# Side-chain swaps in an antibody Fv against a BadM/Rrf2 family regulator

The starting design was an antibody Fv that sat against its target, a BadM/Rrf2 family transcriptional regulator from Rhizobiaceae, mainly through its heavy-chain loops.

Target sequence: MEWTIHCCVTLAALPRSEFLSTRELAELYGLPKEYLSKAMQALSRARLLDKAMGPTGGYRLARPDSDINVLDIVEAIEGRAPLFTGTGLGRRSNERSDEGPDCPLNQVMMRADEAWRKVMREVTIKDLRLSAENKGQGS

Starting design: VH: EVQLVQSGAEVKKPGSSVKVSCKASGYTYPIDYIHWVRQAPGQGLEWIGEIIIGIARTKYNQKFKDRATLTVDKSTSTAYMELSSLRSEDTAVYYCARMPAITQPYGFDVWGQGTLVTVSS VL: DIQMTQSPSSVSASVGDRVTITCKASQSIGTDLAWYQQKPGKSPKLLIYKVGNLYSGVPSRFSDSGSGTDFTLTISSLQPEDFATYFCQQSNSLPLTFGGGTKVEIK

The two are predicted to dock like this:
Amino acid sequence: MEWTIHCCVTLAALPRSEFLSTRELAELYGLPKEYLSKAMQALSRARLLDKAMGPTGGYRLARPDSDINVLDIVEAIEGRAPLFTGTGLGRRSNERSDEGPDCPLNQVMMRADEAWRKVMREVTIKDLRLSAENKGQGS
Amino acid sequence: EVQLVQSGAEVKKPGSSVKVSCKASGYTYPIDYIHWVRQAPGQGLEWIGEIIIGIARTKYNQKFKDRATLTVDKSTSTAYMELSSLRSEDTAVYYCARMPAITQPYGFDVWGQGTLVTVSS
Amino acid sequence: DIQMTQSPSSVSASVGDRVTITCKASQSIGTDLAWYQQKPGKSPKLLIYKVGNLYSGVPSRFSDSGSGTDFTLTISSLQPEDFATYFCQQSNSLPLTFGGGTKVEIK
Repeated sequence: MEWTIHCCVTLAALPRSEFLSTRELAELYGLPKEYLSKAMQALSRARLLDKAMGPTGGYRLARPDSDINVLDIVEAIEGRAPLFTGTGLGRRSNERSDEGPDCPLNQVMMRADEAWRKVMREVTIKDLRLSAENKGQGS
Repeated sequence: EVQLVQSGAEVKKPGSSVKVSCKASGYTYPIDYIHWVRQAPGQGLEWIGEIIIGIARTKYNQKFKDRATLTVDKSTSTAYMELSSLRSEDTAVYYCARMPAITQPYGFDVWGQGTLVTVSS
Repeated sequence: DIQMTQSPSSVSASVGDRVTITCKASQSIGTDLAWYQQKPGKSPKLLIYKVGNLYSGVPSRFSDSGSGTDFTLTISSLQPEDFATYFCQQSNSLPLTFGGGTKVEIK
């Protein structure tokens, strides 16, 4: 997940005419090419990346980096379902009502998921790129 | 602070090659560009090409495509420009210059000190 | 290739004068223009990039304007350290190209 976000920041930093291949991105950060390839394809299917074919082809951001947040990337890779569902502490719903049991651990995990999603939605790829710029200028 | 330090002046014969080095000190991003630009005595500036430090991807001015080779050694943070089949009109000061990528494209903010290459028989 | 035509080729001026240098592109480059200062025997120094963006440490007496094909660099009140040659440079398309330069000399 972190590597995928880094790749998006990298793509955002280059001119719109530049595309980077999966091989180039993998080489740049020492990443597993096959894992990164799966992630890049998922982002392209979610319309977060443009793909160009041919020997100078690859990926770039499909939209301005101010229009893509971290949650968009996470959902493209992991899907929109909550990460912590069905922890196993709740009561079985088929023996009670269809509204489901009130599980204290499941409720904590749902609240954590909501808080986590809120944070991710508020951070854009542009925000992350500008944070990297400040550190680079300061050293 | 980023600094670019180039190799020393060279005197070459026509038909030979020259390889100019450009060592980066300080912090650089792997996606920053190193550009190569030359200036003949009393003349303006001429762009030779660019290389992305972290992936060694190159683009060349078509004028130099068959004679210029840009490379990078990531382990020493050193970029190289090699120019082959030298002629007297290749006599110039050769510069390396950085264009940062993270801040989006803006001009060459760091320049090497220049390397005088003199081609004479 | 985009041709960058710079004028005048030289200008004689006194300390305190306002100096204006023009740069014309052979086709539109939007605002993808930079200005450099070069003193004899020295590397160029970046003054302004992407029209209107003053590089860090550059005095506010330097400014530029323009878009498309016509651009200007202005030094509002010339100082002794400003006697140099000035170049424009386009970054809209490869190959990157420079203007021929304008030498600012003591009158």

All structures and binding effects described here were computed rather than measured. Numbering runs sequentially along each chain.

CDR-H1 lay against target T10, L14, L28 and G136, while CDR-H3 met target A12, A13, R129 and E133. In CDR-H2, heavy-chain R57 and K59 faced an acidic patch formed by target E18 and E24.

## 1. Heavy-chain Y29K/K59R

Heavy-chain Y29 hydrogen-bonded to the backbone of target A132 and G136, and heavy-chain K59 formed a salt bridge with target E18. Compared with the starting design, Y29K/K59R produced looser predicted binding. The complex could not be modelled reliably, leaving the cause unclear.

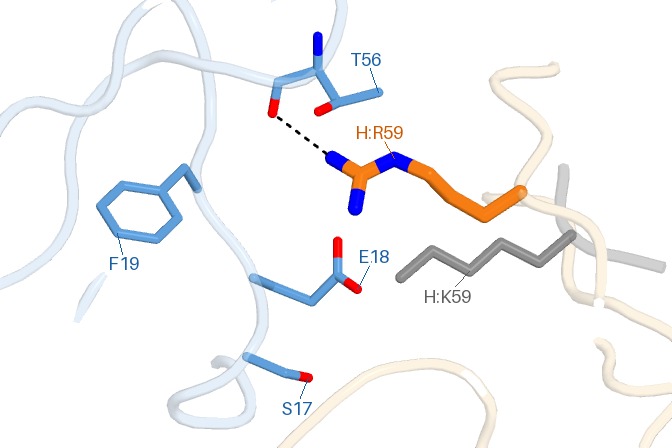
Heavy-chain K59R, with the old side chain gray, the new one orange, and target S17, E18, F19 and T56 blue. Only one of the repeated predictions is pictured each time, with dashes for its possible hydrogen bonds; the text goes by what most predictions agree on, which may be fewer bonds.

## 2. Heavy-chain K59E/P100Q

Heavy-chain K59 paired with target E18, whereas heavy-chain P100 had no stable contact. The K59E/P100Q variant's predicted affinity increased greatly, and it became the parent sequence.

The Fv shifted: heavy-chain E50 gained a salt bridge with target R16, and heavy-chain Y33 moved from target L14 to P15 and hydrogen-bonded to E18. Since the new glutamate lay near a like charge, target E18, and the glutamine found no steady partner, the benefit probably came from this repositioning.

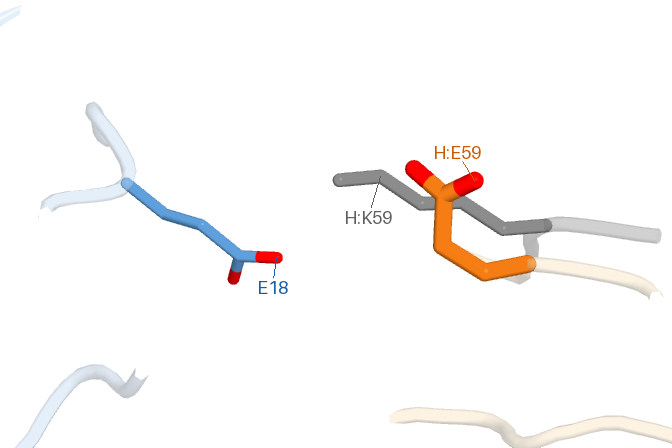
Heavy-chain K59E beside target E18.

## 3. Heavy-chain Y29F/G54R

In the parent sequence, heavy-chain Y29 grazed target A132, and heavy-chain G54 grazed target E27 and L28. Y29F/G54R was predicted to weaken binding sharply.

The phenylalanine only brushed target Q137 and G138, while the arginine packed against target L28 and hydrogen-bonded to its backbone. Elsewhere, heavy-chain E50 lost target R16 and heavy-chain Y33 left target P15, losses that may have outweighed the local gain.

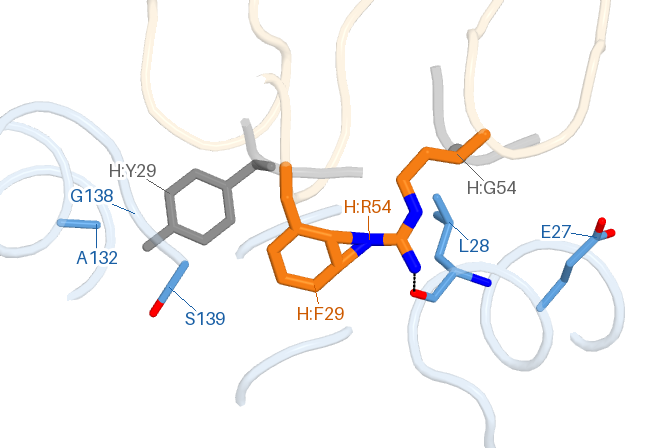
Heavy-chain Y29F/G54R with target E27, L28, A132 and G138.

## 4. Heavy-chain I102K/P105S

Heavy-chain I102 rested on target A13 and R129, with a backbone hydrogen bond to the latter; heavy-chain P105 had no lasting contact. I102K/P105S was likely an improvement, according to the model, and was carried forward.

The lysine kept that bond and added one to the backbone of target A132, while the serine remained unengaged. Heavy-chain Q104 and Y106 gained hydrogen bonds to the backbone of target A12 and A13, respectively. Removing the proline may have let the loop settle, although neither swap was tested alone.

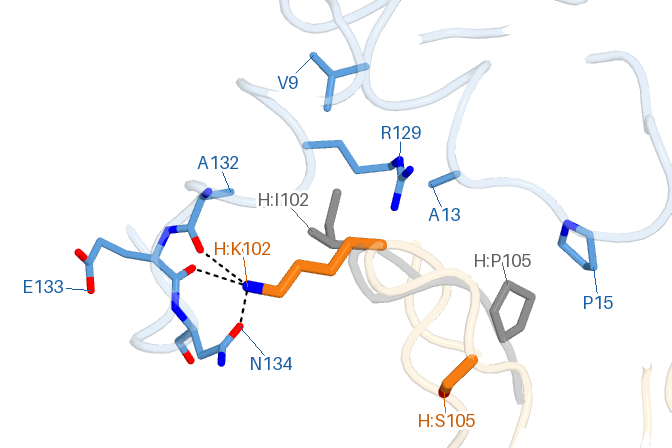
Heavy-chain I102K/P105S with target A13, P15, R129 and A132.

## 5. Heavy-chain Y33I/Q104W

Heavy-chain Y33 lay on target L14 and P15. Heavy-chain Q104 hydrogen-bonded to the backbone of target A12 and leaned on R129. Per the model, binding after Y33I/Q104W moved steeply downward.

The Fv shifted, placing the isoleucine against target E18, and the tryptophan retained target R129 without the A12 bond. Salt bridges from heavy-chain E50 and K74 to target R16 and E27 disappeared, and new light-chain hydrogen bonds to target S17 apparently did not compensate.

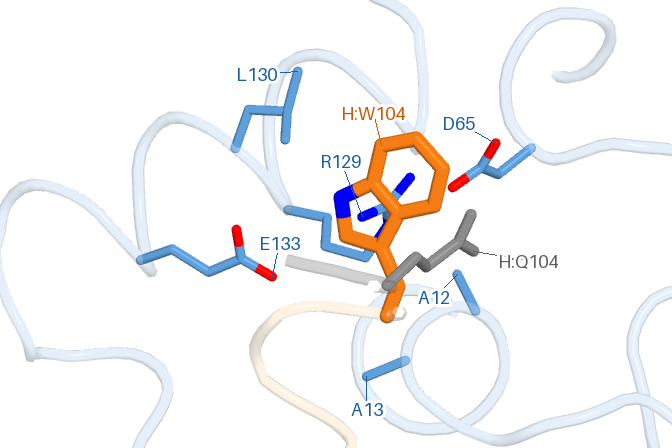
Heavy-chain Q104W with target A12, A13, D65 and R129.

## 6. Heavy-chain I55L/R57V

Heavy-chain I55 packed against target E24, E27 and L28. Heavy-chain R57 formed salt bridges with target E18 and E24 and hydrogen-bonded to the F19 backbone. I55L/R57V produced much looser predicted binding than the parent sequence.

No dependable arrangement emerged. Valine can supply neither the charge nor the side-chain hydrogen bond, a plausible cause, though the leucine may have contributed.

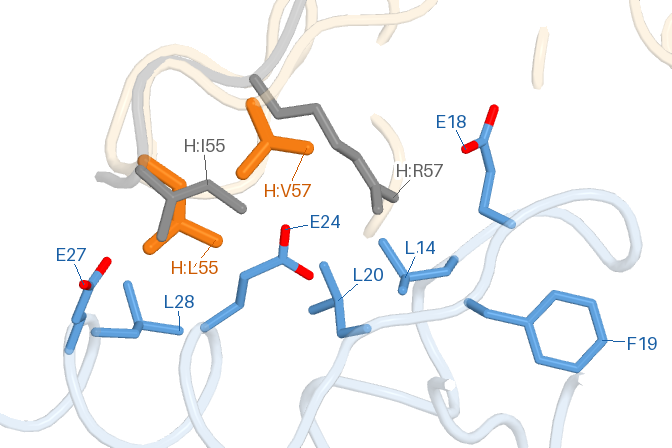
Heavy-chain I55L/R57V with target E18, F19, E24, E27 and L28.

## 7. Heavy-chain R57K/K102I

Heavy-chain R57 engaged target E18, F19 and E24, and heavy-chain K102 hydrogen-bonded to target R129 and A132. The R57K/K102I variant's computed affinity increased, making it the parent sequence.

The new lysine held target F19 and E24 but not E18. The restored isoleucine kept the backbone bond and packed against target R129, A132 and E133, while heavy-chain T103 regained target E133. Better packing along this helix could explain the gain, but the swaps were not separated.

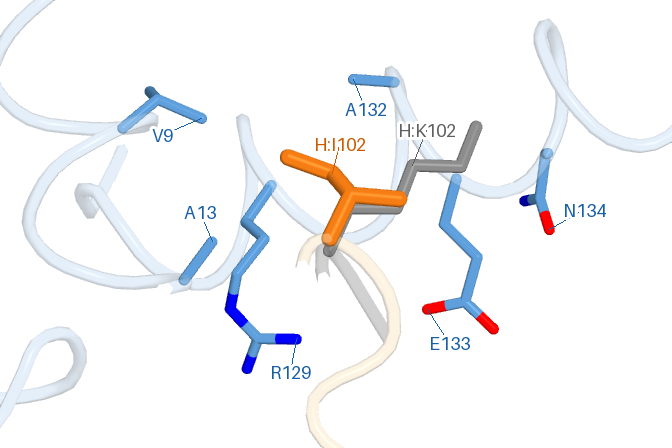
Heavy-chain K102I with target A13, R129, A132 and E133.

## 8. Heavy-chain K57R/A101F

Heavy-chain K57 held target F19 and E24, and heavy-chain A101 sat against target A13. In the computational screen, K57R/A101F was predicted to weaken binding greatly.

The arginine reproduced the lysine's contacts, and the phenylalanine spread across target T10, A13, L14 and P15. However, heavy-chain I102 lost its backbone bond to target R129, suggesting that the ring displaced its neighbour.

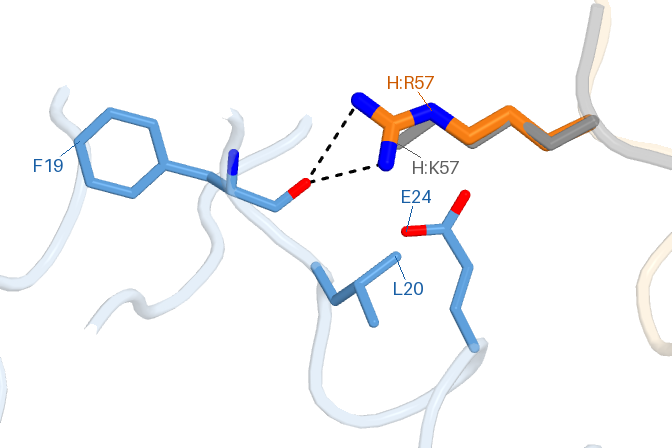
Heavy-chain K57R with target F19, L20 and E24.

## 9. Heavy-chain I52L/K57R

Heavy-chain I52 had no persistent contact, while heavy-chain K57 engaged target F19 and E24. By prediction, I52L/K57R was likely a wash, and the parent sequence stayed.

The leucine remained unengaged, and the arginine added a salt bridge to target E18. Either basic residue thus seemed acceptable, pointing to A101F as the likelier liability in design 8.

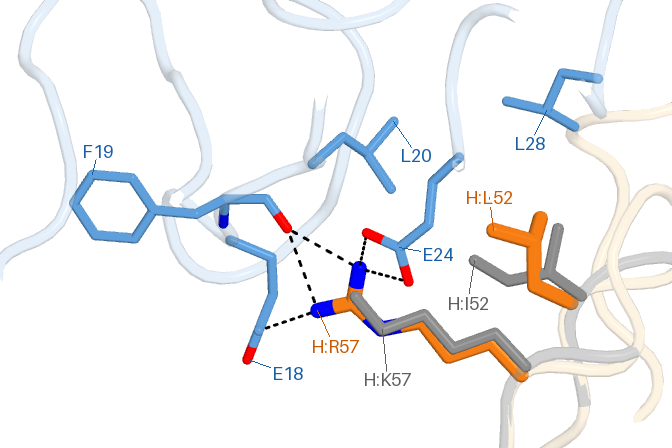
Heavy-chain I52L/K57R with target E18, F19, E24 and L28.

## 10. Heavy-chain P30Y/M99L

Heavy-chain P30 and M99 lightly touched target L28 and P15, respectively. Modelled binding after P30Y/M99L moved downward.

The tyrosine packed against target L28, and the leucine lost touch with the target. These small contact changes did not readily explain the decline.

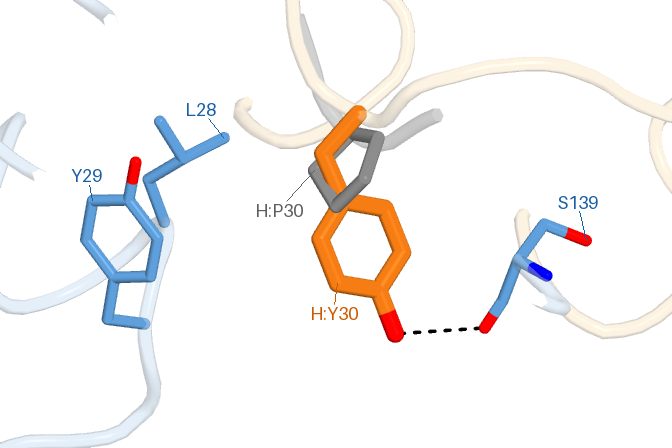
Heavy-chain P30Y with target L28, Y29 and S139.

## 11. Heavy-chain E50Y/K57Y

Heavy-chain E50 paired with target R16 while lying near E18, and heavy-chain K57 held target F19 and E24. E50Y/K57Y produced far looser predicted binding.

The Fv could not be placed with confidence. Neutral tyrosines cannot form either salt bridge, which may account for the loss.

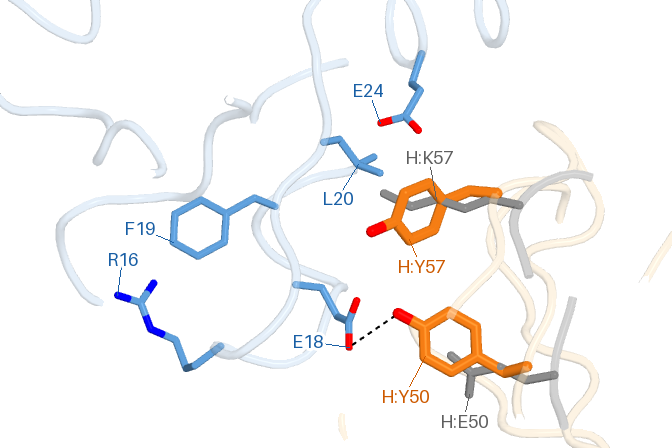
Heavy-chain E50Y/K57Y with target R16, E18, F19 and E24.

## 12. Heavy-chain Y33I/T103Y

Heavy-chain Y33 rested on target P15, and heavy-chain T103 on target E133. The Y33I/T103Y variant's predicted affinity decreased greatly.

The new tyrosine kept target E133, but the isoleucine scarcely reached target L14 and P15. Target R16 lost both heavy-chain E50 and light-chain L94. As in design 5, removing the ring at heavy-chain position 33 may have unsettled the hold on this target loop.

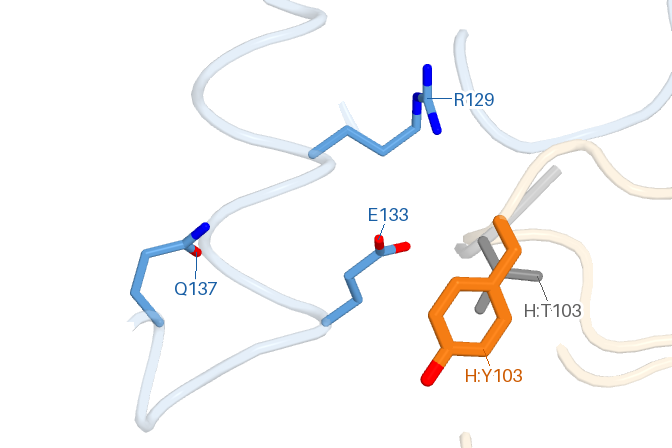
Heavy-chain T103Y with target R129, E133 and Q137.

## 13. Heavy-chain Y33F/Q104N

Heavy-chain Y33 contacted target P15, and heavy-chain Q104 hydrogen-bonded to target R129 and the A12 backbone. Y33F/Q104N was predicted to weaken binding severely.

The phenylalanine packed against target L14, P15 and E18, and the shorter asparagine kept the bond to target A12 but not to R129. Target R16 again lost both partners. The tyrosine's hydroxyl, the glutamine's reach, or both probably mattered.

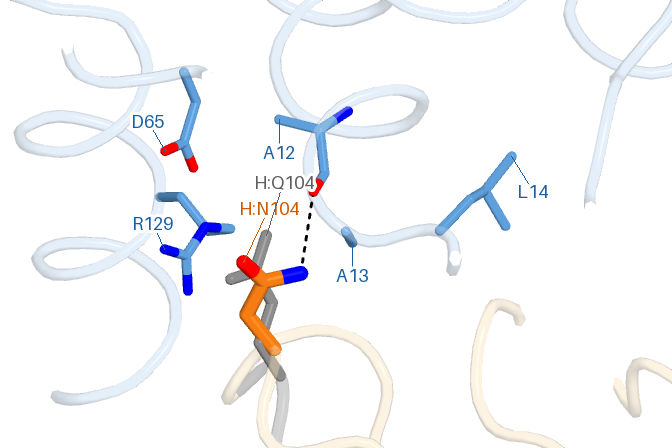
Heavy-chain Q104N with target A12, A13, D65 and R129.

## 14. Heavy-chain Y106R/light-chain S91Y

Heavy-chain Y106 hydrogen-bonded to the backbone of target A13 and L14 and covered L14 and P15. Light-chain S91 skimmed target R16. Per the model, binding after Y106R/S91Y moved downward.

The arginine preserved the hydrogen bonds but lost packing against target L14, and the light-chain tyrosine found no steady partner. An aromatic ring may suit the nonpolar L14–P15 stretch of the target better than a charged side chain.

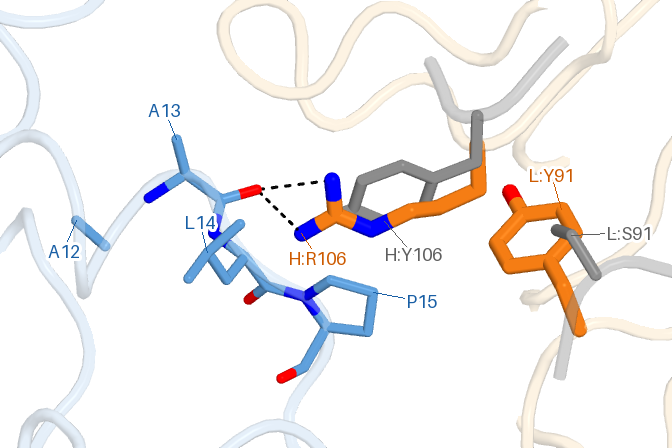
Heavy-chain Y106R and light-chain S91Y with target A12, A13, L14 and P15.

## 15. Heavy-chain Y29H/light-chain L96V

Heavy-chain Y29 packed against target G136 and hydrogen-bonded to its backbone, while light-chain L96 just reached target R16. Y29H/L96V was likely a wash in predicted binding and was not kept.

Neither new residue made a stable contact, suggesting that the bond to target G136 was dispensable.

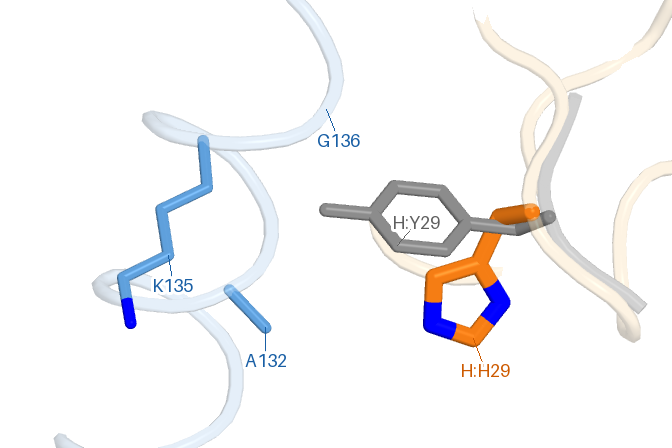
Heavy-chain Y29H with target A132, K135 and G136.

## The final design and what the predictions favored

Design 7 was the best overall, carrying heavy-chain R57K/K59E/P100Q/P105S. It was predicted to bind far better than the start, with a confidently modelled interface.

Final sequence: VH: EVQLVQSGAEVKKPGSSVKVSCKASGYTYPIDYIHWVRQAPGQGLEWIGEIIIGIAKTEYNQKFKDRATLTVDKSTSTAYMELSSLRSEDTAVYYCARMQAITQSYGFDVWGQGTLVTVSS VL: DIQMTQSPSSVSASVGDRVTITCKASQSIGTDLAWYQQKPGKSPKLLIYKVGNLYSGVPSRFSDSGSGTDFTLTISSLQPEDFATYFCQQSNSLPLTFGGGTKVEIK

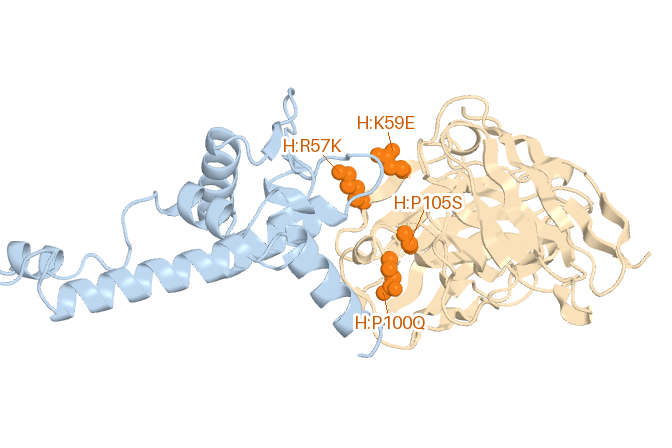
The final complex, with the target pale blue, the binder pale orange and side chains that differ from the start as orange spheres.

Because swaps came in pairs, preferences at single positions remained inferences. The predictions favored complementary charges in CDR-H2: acidic heavy-chain E50 opposite target R16, and lysine or arginine at heavy-chain 57 to meet target E24 and the F19 backbone. Every design that lost the R16 salt bridge fared much worse.

Around target L14 and P15, they favored tyrosines at heavy-chain 33 and 106. Against the helices bearing target A13 and R129, they favored a small residue at heavy-chain 101, an intact backbone hydrogen bond at 102, and a glutamine at 104 able to reach both target A12 and R129.

The changes to avoid were neutralizing heavy-chain 50 or 57, replacing heavy-chain Y33, Q104 or Y106, and adding bulk at heavy-chain 101. Designs with larger side chains at heavy-chain 30 or 54 also lost predicted affinity, despite extra packing against target L28.